# Fitting a minibinder to the helices of a DUF2268 protein

How does a binder cover a surface where greasy side chains lie among charges of both signs? This helical site on a DUF2268 domain-containing protein from Eubacteriales mixes leucine, isoleucine, methionine and tryptophan with acidic and basic residues. Burying nonpolar groups is generally favorable, but taking water away from a charge is costly unless a partner replaces it.

Our 90-residue minibinder meets the site with strands and loops. All structures and binding outcomes here are predictions, with no affinity measurements behind them.

Target sequence: MNIINTISNIDDIFISGHFDLSEWKKYMDLYIPGAKEICLKDMIDCQRAGYTWEKDYLPILDGAYNDLGKIDKVVNAFAEVTQNLNDRIYEVFNRTLDVDIYLYLGLCNGAGCVTEVSGKTTILLGIEKIIEFGWYDIDSMNALILHELGHVYQKQYGLFKITTNSEKDSFLWQLFTEGVAMVFEQEILGNFNYFHQDKDNWRNWCESNIELIIRSFCDDLNTMTRDNQRYFGDWVSFENHSDVGYYLGTRFVRFMLEENSFDSIINYGLDKIKEEFDRFIGDKL

Starting binder: SNSLENFEPTEWEDVEVSILDAEGDLLSSFTLDEFSADSAEEAAEFARELLEDELGEEVEGEIYAFFFPDLYAFLIEDNDGEEYFVILDN

Structure prediction before any mutation:
Amino acid sequence: MNIINTISNIDDIFISGHFDLSEWKKYMDLYIPGAKEICLKDMIDCQRAGYTWEKDYLPILDGAYNDLGKIDKVVNAFAEVTQNLNDRIYEVFNRTLDVDIYLYLGLCNGAGCVTEVSGKTTILLGIEKIIEFGWYDIDSMNALILHELGHVYQKQYGLFKITTNSEKDSFLWQLFTEGVAMVFEQEILGNFNYFHQDKDNWRNWCESNIELIIRSFCDDLNTMTRDNQRYFGDWVSFENHSDVGYYLGTRFVRFMLEENSFDSIINYGLDKIKEEFDRFIGDKL
Amino acid sequence: SNSLENFEPTEWEDVEVSILDAEGDLLSSFTLDEFSADSAEEAAEFARELLEDELGEEVEGEIYAFFFPDLYAFLIEDNDGEEYFVILDN
């Protein structure tokens, strides 16, 4: 796994404090060859949808460069989360990941995305969007890096994608894959109570209300849709708490870990996950 | 922004061309010794011709164009509504 911070090389992109696309192209070709076309395509798609260069791009790009305090915060959080990360993953899982991670200046494409660059799985972390969203605390950086690496681990060593015609099966599978990624974070950090979502006593609330969460998830599985689900995303809420599906998924994967290894569990198919979920419900209710 | 309103007559040398599909996968990349266009419409039709050469068929879909001083980008729909990107990079 290659971990690359390019932020010390962004000064030449700015001419008199203003973003210059020609210099940005040179920077991308030098440091992340093959990625600039992905960024340009996304920018064109957004501008066709009504975004404008002058309102939605330049202020964010120029604003990020001129905010040295926030640049330093992002760089420090990136360095802390990625410190010895290859060795930490190898010590915990006895495996390596085939992925590149870049902290770079993008074209407002997103704070973090997983894509393919020249046939290689790549995590692109856009410092301009990280600064815009204020995501420079350690918990936010763990979500941007370690959580996504948990999905990459499952893709490379297990089963991540399934085919199903059922929304019920799709939500159960999401519960599983998000629980796997959360357990991956916890194992790398050495803290089995760690949740990057834990603000304002969120974890203790989820723990105290676990039976309610389980009952409600099971009831909702038969009828919920992507438009009305309450469990996954900071834009939804279960009893005034976002992302409770991540807590529930973590508890489900930890339950399976009582009897089976992590590497065995991530190789389970949908039918086995359904069987294990029924066993989990029977144990907790 | 409407980049068509900001077009200036173009004469470029050693232009890199990239053609991408809707998923962002690179279909083709090559260099042109030179490129010129006196209008935005001429540049857009040149980009269509490059896509037609790549696909081996006529393409009659809509073009959305974006013009920077040293980079032109075109989103072009094919006859089935599939979207392609053509980038001229000076």

Mutations always belong to the binder. Each mutant is built from and compared with the working design, the best so far.

## 1. E77I

What happens when a glutamate on strand 6 becomes isoleucine?

Result: The mutation is expected to hurt. E77 only grazes target R48, whereas I77 packs against it, and binder L75 gains contact with target I44. Removing a negative charge near an arginine may cost more than this packing returns. The starting design stays.

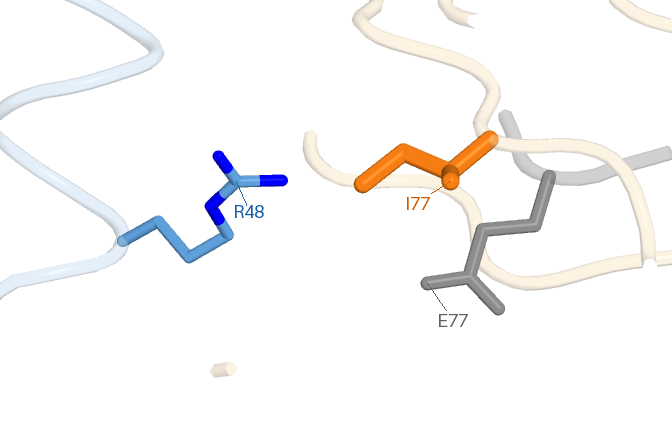
E77I beside target R48, with the old side chain gray, the new one orange and the target residue blue. In every panel, a dashed line is a polar contact in that particular model; some don't hold up in repeat predictions, and the text doesn't count them.

## 2. L26K+F66Q

How does a loop lysine fare together with a glutamine on strand 5?

Result: The modelled interface improves greatly, making this the working design. Q66 keeps the packing of F66 against target Q47, adds a hydrogen bond to it and reaches target M43. K26 brushes target E37, where L26 had no steady contact. Elsewhere, binder E77 forms a salt bridge with target R48, and binder L75 replaces A73 against target I44. Neither mutation can be credited alone.

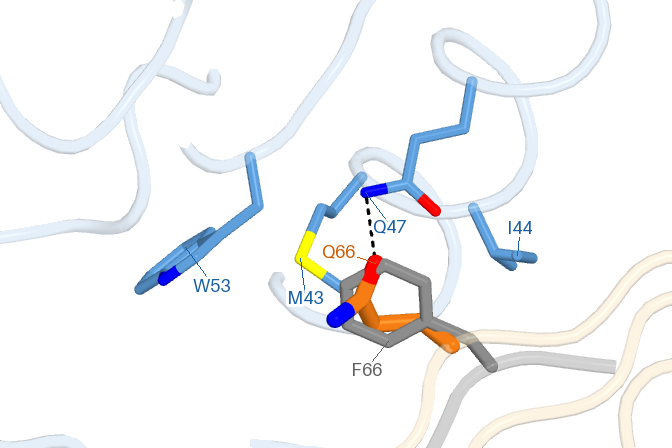
F66Q with target M43, I44, Q47 and W53.

## 3. F74S+L75S

What if two nonpolar neighbors on strand 6 become serines?

Result: The pair is expected to hurt badly and is dropped. No reliable binding pose emerges. Previously, L75 rested against target I44 and R48, while F74 hardly reached I44. Small polar side chains may remove that packing or unsettle the strand itself.

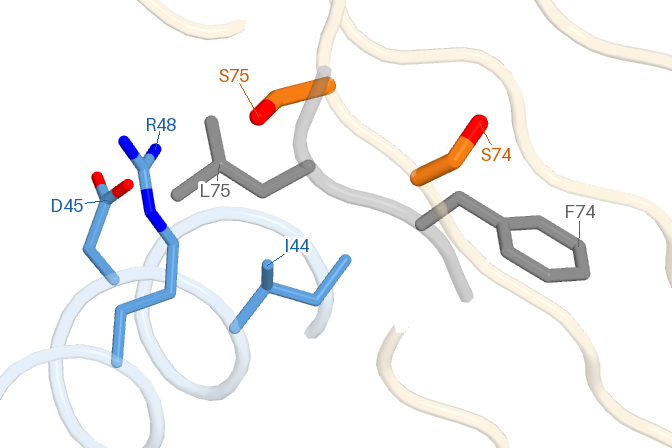
L75S and F74S with target I44, D45 and R48.

## 4. E16K+E23D+Q66F+F85Y

What comes of reversing a charge on strand 2, shortening a loop acid, restoring F66 and adding a hydroxyl on strand 7?

Result: The modelled interface improves, and all four mutations carry forward. Like F85, Y85 lies against target K41, I44 and D45, but it also hydrogen-bonds to D45, a plausible source of the gain. F66 packs against target I44 and Q47, giving up the glutamine's hydrogen bond and contact with target M43. Binder A73 regains target I44, while positions 16 and 23 make little contact before or after. The individual contributions remain unresolved.

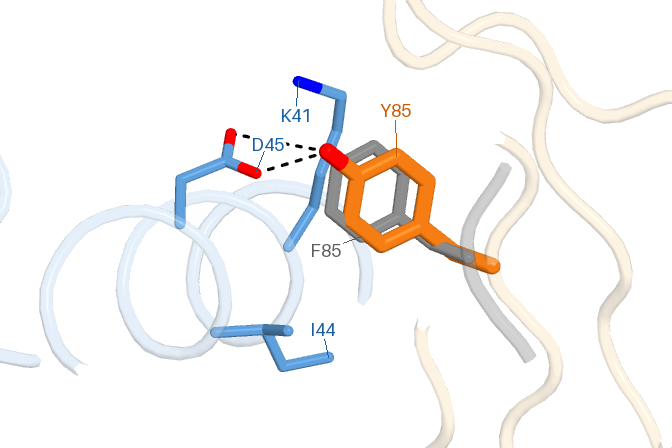
F85Y with target K41, I44 and D45.

## 5. D21Y

How does the design respond to tyrosine in place of a loop aspartate?

Result: The modelled interface deteriorates, so D21 stays. Either side chain only skims target K41, and binder E83 is no longer close to the like charge of target D45. These contacts do not explain the decline.

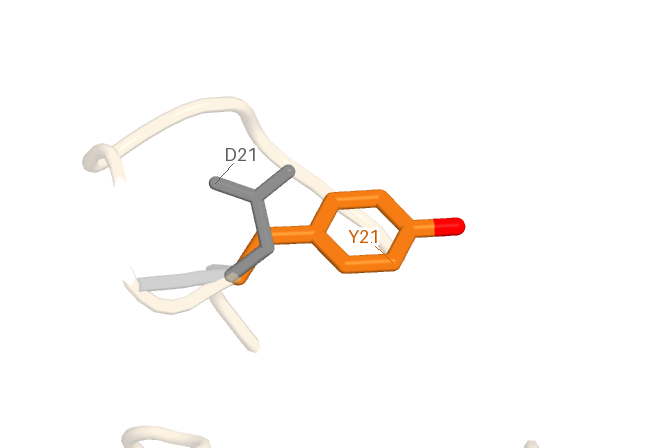
D21Y, with no target residue near enough to draw.

## 6. N90W

What does tryptophan do at the binder's C-terminus?

Result: It is expected to hurt and is not kept. N90 scarcely meets target K25, while W90 makes a backbone hydrogen bond with it. However, binder D89 now sits near target E37, and repulsion between these acids may outweigh the new bond.

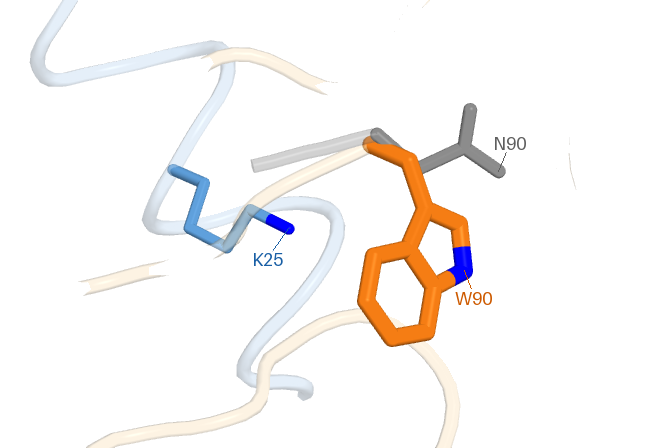
N90W with target K25.

## 7. L4E

What follows when a loop leucine near the N-terminus becomes glutamate?

Result: The mutation is expected to help and joins the working design. Neither residue touches the target consistently, so direct contacts offer no explanation. Glutamate may simply suit this loop better if it faces water.

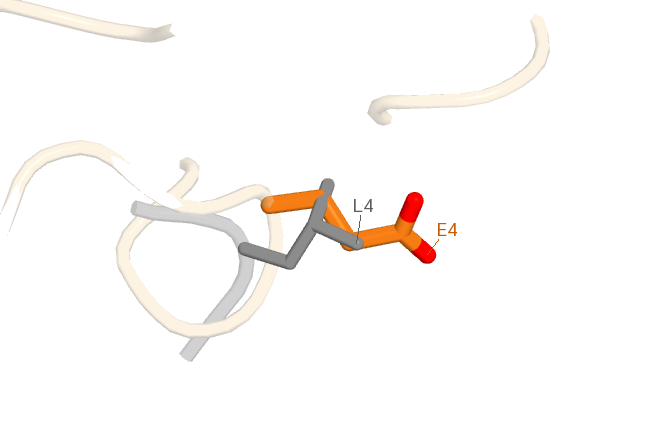
L4E, with no target residue within drawing range.

## 8. L20D+Y85V+I87V+D89E

How does an acid on strand 2 combine with two valines and a longer acid on strand 7?

Result: The modelled interface deteriorates sharply, leaving no dependable pose, and the mutant is discarded. In the working design, L20, Y85 and I87 together cover target E37, L40, K41, I44 and D45, while binder D89 forms salt bridges with target K25 and K36. The valines may leave gaps, and D20 may repel target E37, but no single cause is isolated.

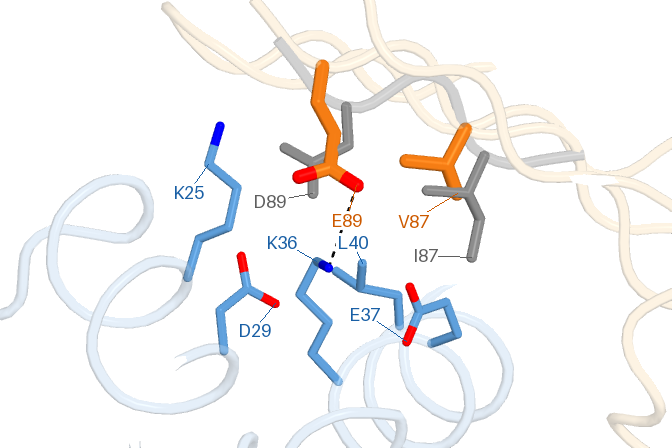
D89E and I87V with target K25, D29, K36, E37 and L40.

## 9. D70L+F74Q

What if a loop acid turns nonpolar while a ring on strand 6 gives way to an amide?

Result: This is expected to hurt severely, and neither mutation is kept. The binder can no longer be placed with confidence. D70 had hydrogen-bonded to target S22 and formed a salt bridge with target K25, which a leucine side chain cannot do. Losing F74, also replaced in mutant 3, might additionally disturb the fold.

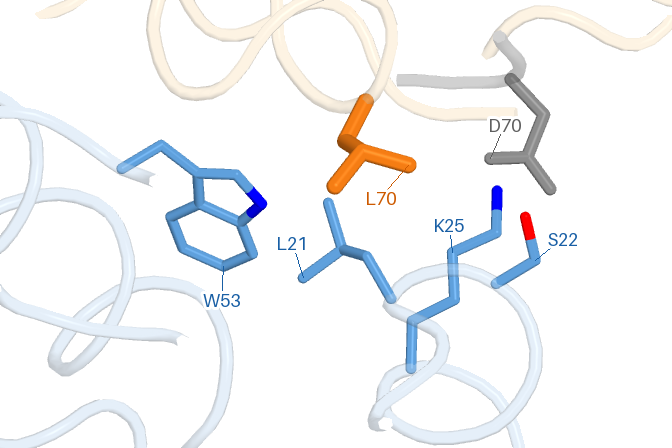
D70L laid onto the earlier design's pose, with target L21, S22, K25 and W53.

## 10. L20Y+A22S+F68T+L75Y

How do four hydroxyl-bearing residues fare across strands 2, 5 and 6 and a loop?

Result: The modelled interface deteriorates greatly, and the working design stands. F68 covered target L21, M43 and W53, but the smaller T68 reaches only L21, plausibly a major loss even though binder F66 picks up the other two. Y20 loses packing against target K41, while S22 preserves the backbone hydrogen bond to it. Y75 adds a hydrogen bond to target R48, but binder E83 loses its salt bridge there.

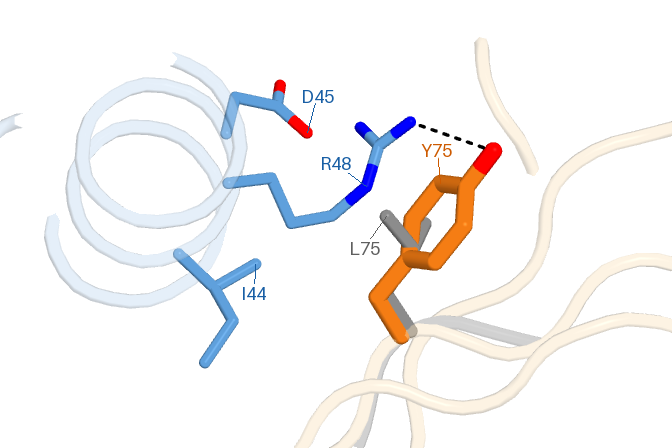
L75Y with target I44, D45 and R48.

## 11. E83N+I87L

What is the effect of neutralizing an acid and shifting a side-chain branch on strand 7?

Result: The modelled interface is about as good as before, and the working design is retained. L87 covers target E37 and L40 just as I87 does. N83 gives up a salt bridge with target R48 but also escapes the like charge of target D45, so those effects may cancel.

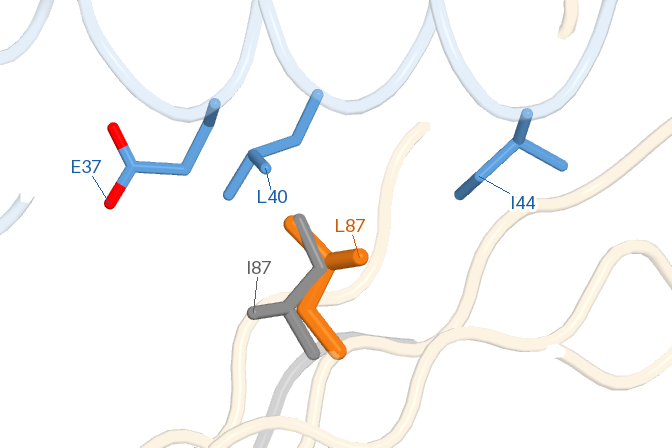
I87L with target E37, L40 and I44.

## 12. L20Y+T31I

What happens with tyrosine on strand 2 and isoleucine on strand 3?

Result: The pair is expected to hurt greatly and is set aside. Y20 retains leucine's packing against target E37 and K41, and position 31 has no steady contact either way. However, binder A22 loses its backbone hydrogen bond to target K41, and binder D89 stops packing against target K25. The larger ring may shift the fit, though T31I could also contribute.

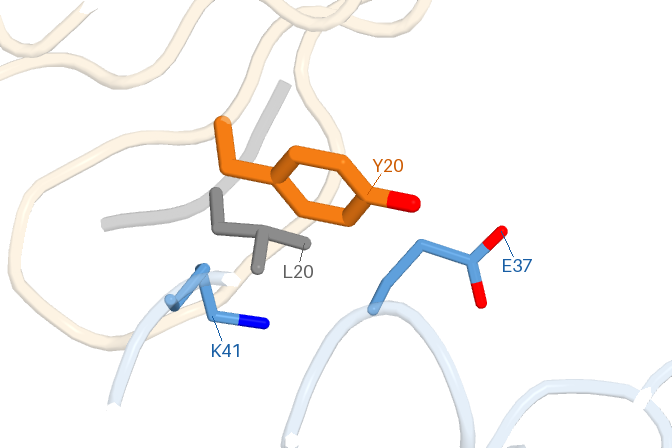
L20Y with target E37 and K41.

## 13. L20Y+G24V+A65G+A73V

How does that tyrosine fare alongside glycine on strand 5 and valines in a loop and on strand 6?

Result: The modelled interface deteriorates, so nothing carries forward. V24 packs against target E37, I38 and K41, far more than glycine reached. V73 keeps contact with target I44, and position 65 still has no steady partner. Yet target K41 loses both its packing with binder position 20 and its backbone hydrogen bond with binder A22. All three L20Y mutants lose some interaction with this lysine, suggesting a poor fit, although none tests tyrosine alone.

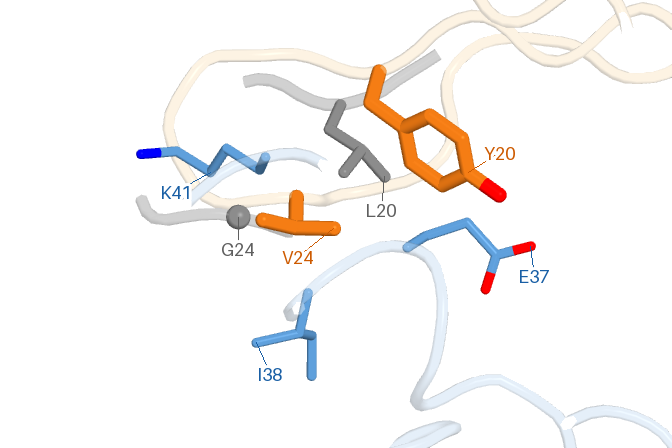
G24V and L20Y with target E37, I38 and K41.

## 14. Y64E

What if a tyrosine on strand 5 becomes glutamate?

Result: The mutation is expected to hurt a great deal, and Y64 stays. E64 still packs against target R48 and even adds a salt bridge, but binder D70 loses its own salt bridge with target K25. A broad ring may support the arginine, and the overall pose, better than another acid does.

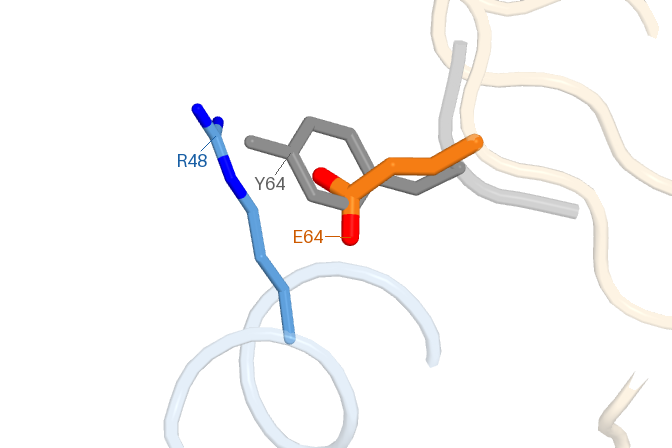
Y64E with target R48.

## 15. S28G

What does removing a serine side chain from strand 3 do?

Result: The modelled interface is essentially unchanged, and S28 remains. Neither serine nor glycine makes lasting contact with the target, consistent with a tolerant position.

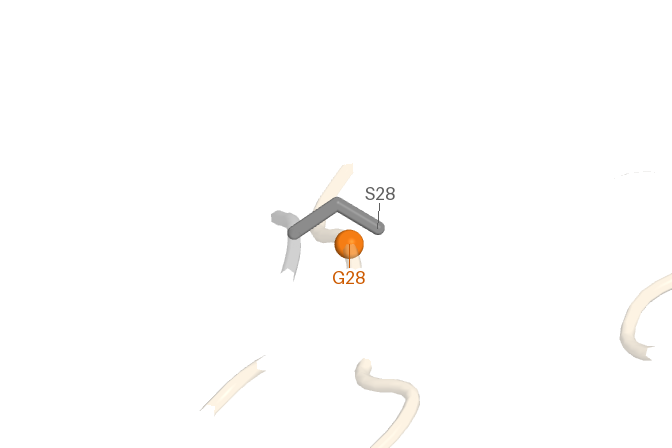
S28G, with no target residue close enough to show.

## What this target asks of a binder

The best design is mutant 7, which differs from the start by L4E+E16K+E23D+L26K+F85Y. Its interface is confidently predicted and greatly improved over the starting model.

Final binder: SNSEENFEPTEWEDVKVSILDADGDKLSSFTLDEFSADSAEEAAEFARELLEDELGEEVEGEIYAFFFPDLYAFLIEDNDGEEYYVILDN

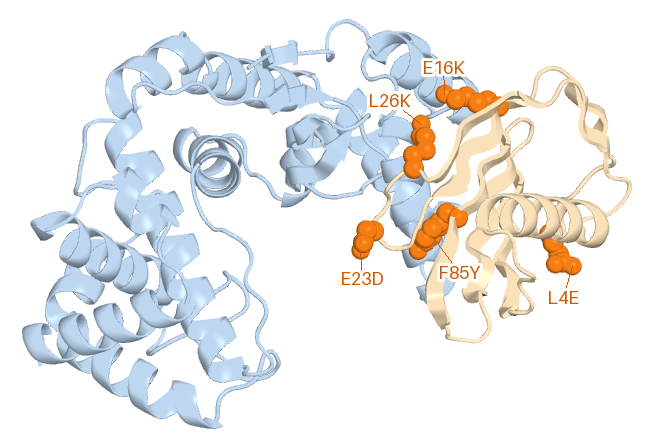
The final complex, with the target pale blue, the binder pale orange and side chains that differ from the start as orange spheres.

The predictions favor nonpolar coverage: aromatic F68 over target L21, M43 and W53, L75 over target I44 and R48, and L20 against target E37 and K41. Tyrosines suit the charged parts of the site, with Y64 against target R48 and Y85 hydrogen-bonding to target D45. Binder position 66 appears to accept phenylalanine or glutamine, and position 87 isoleucine or leucine.

They also favor well-placed binder acids: D70 at target S22 and K25, E77 at target R48, and D89 at target K25 and K36. The backbone hydrogen bond between binder A22 and target K41 appears worth preserving.

The predictions discourage shrinking the main packing residues, replacing F74 with a polar residue, or putting tyrosine or aspartate at binder position 20, though these warnings come from combined mutations. Single mutations argue against trading the Y64 ring for a salt bridge or the E77 charge for extra packing.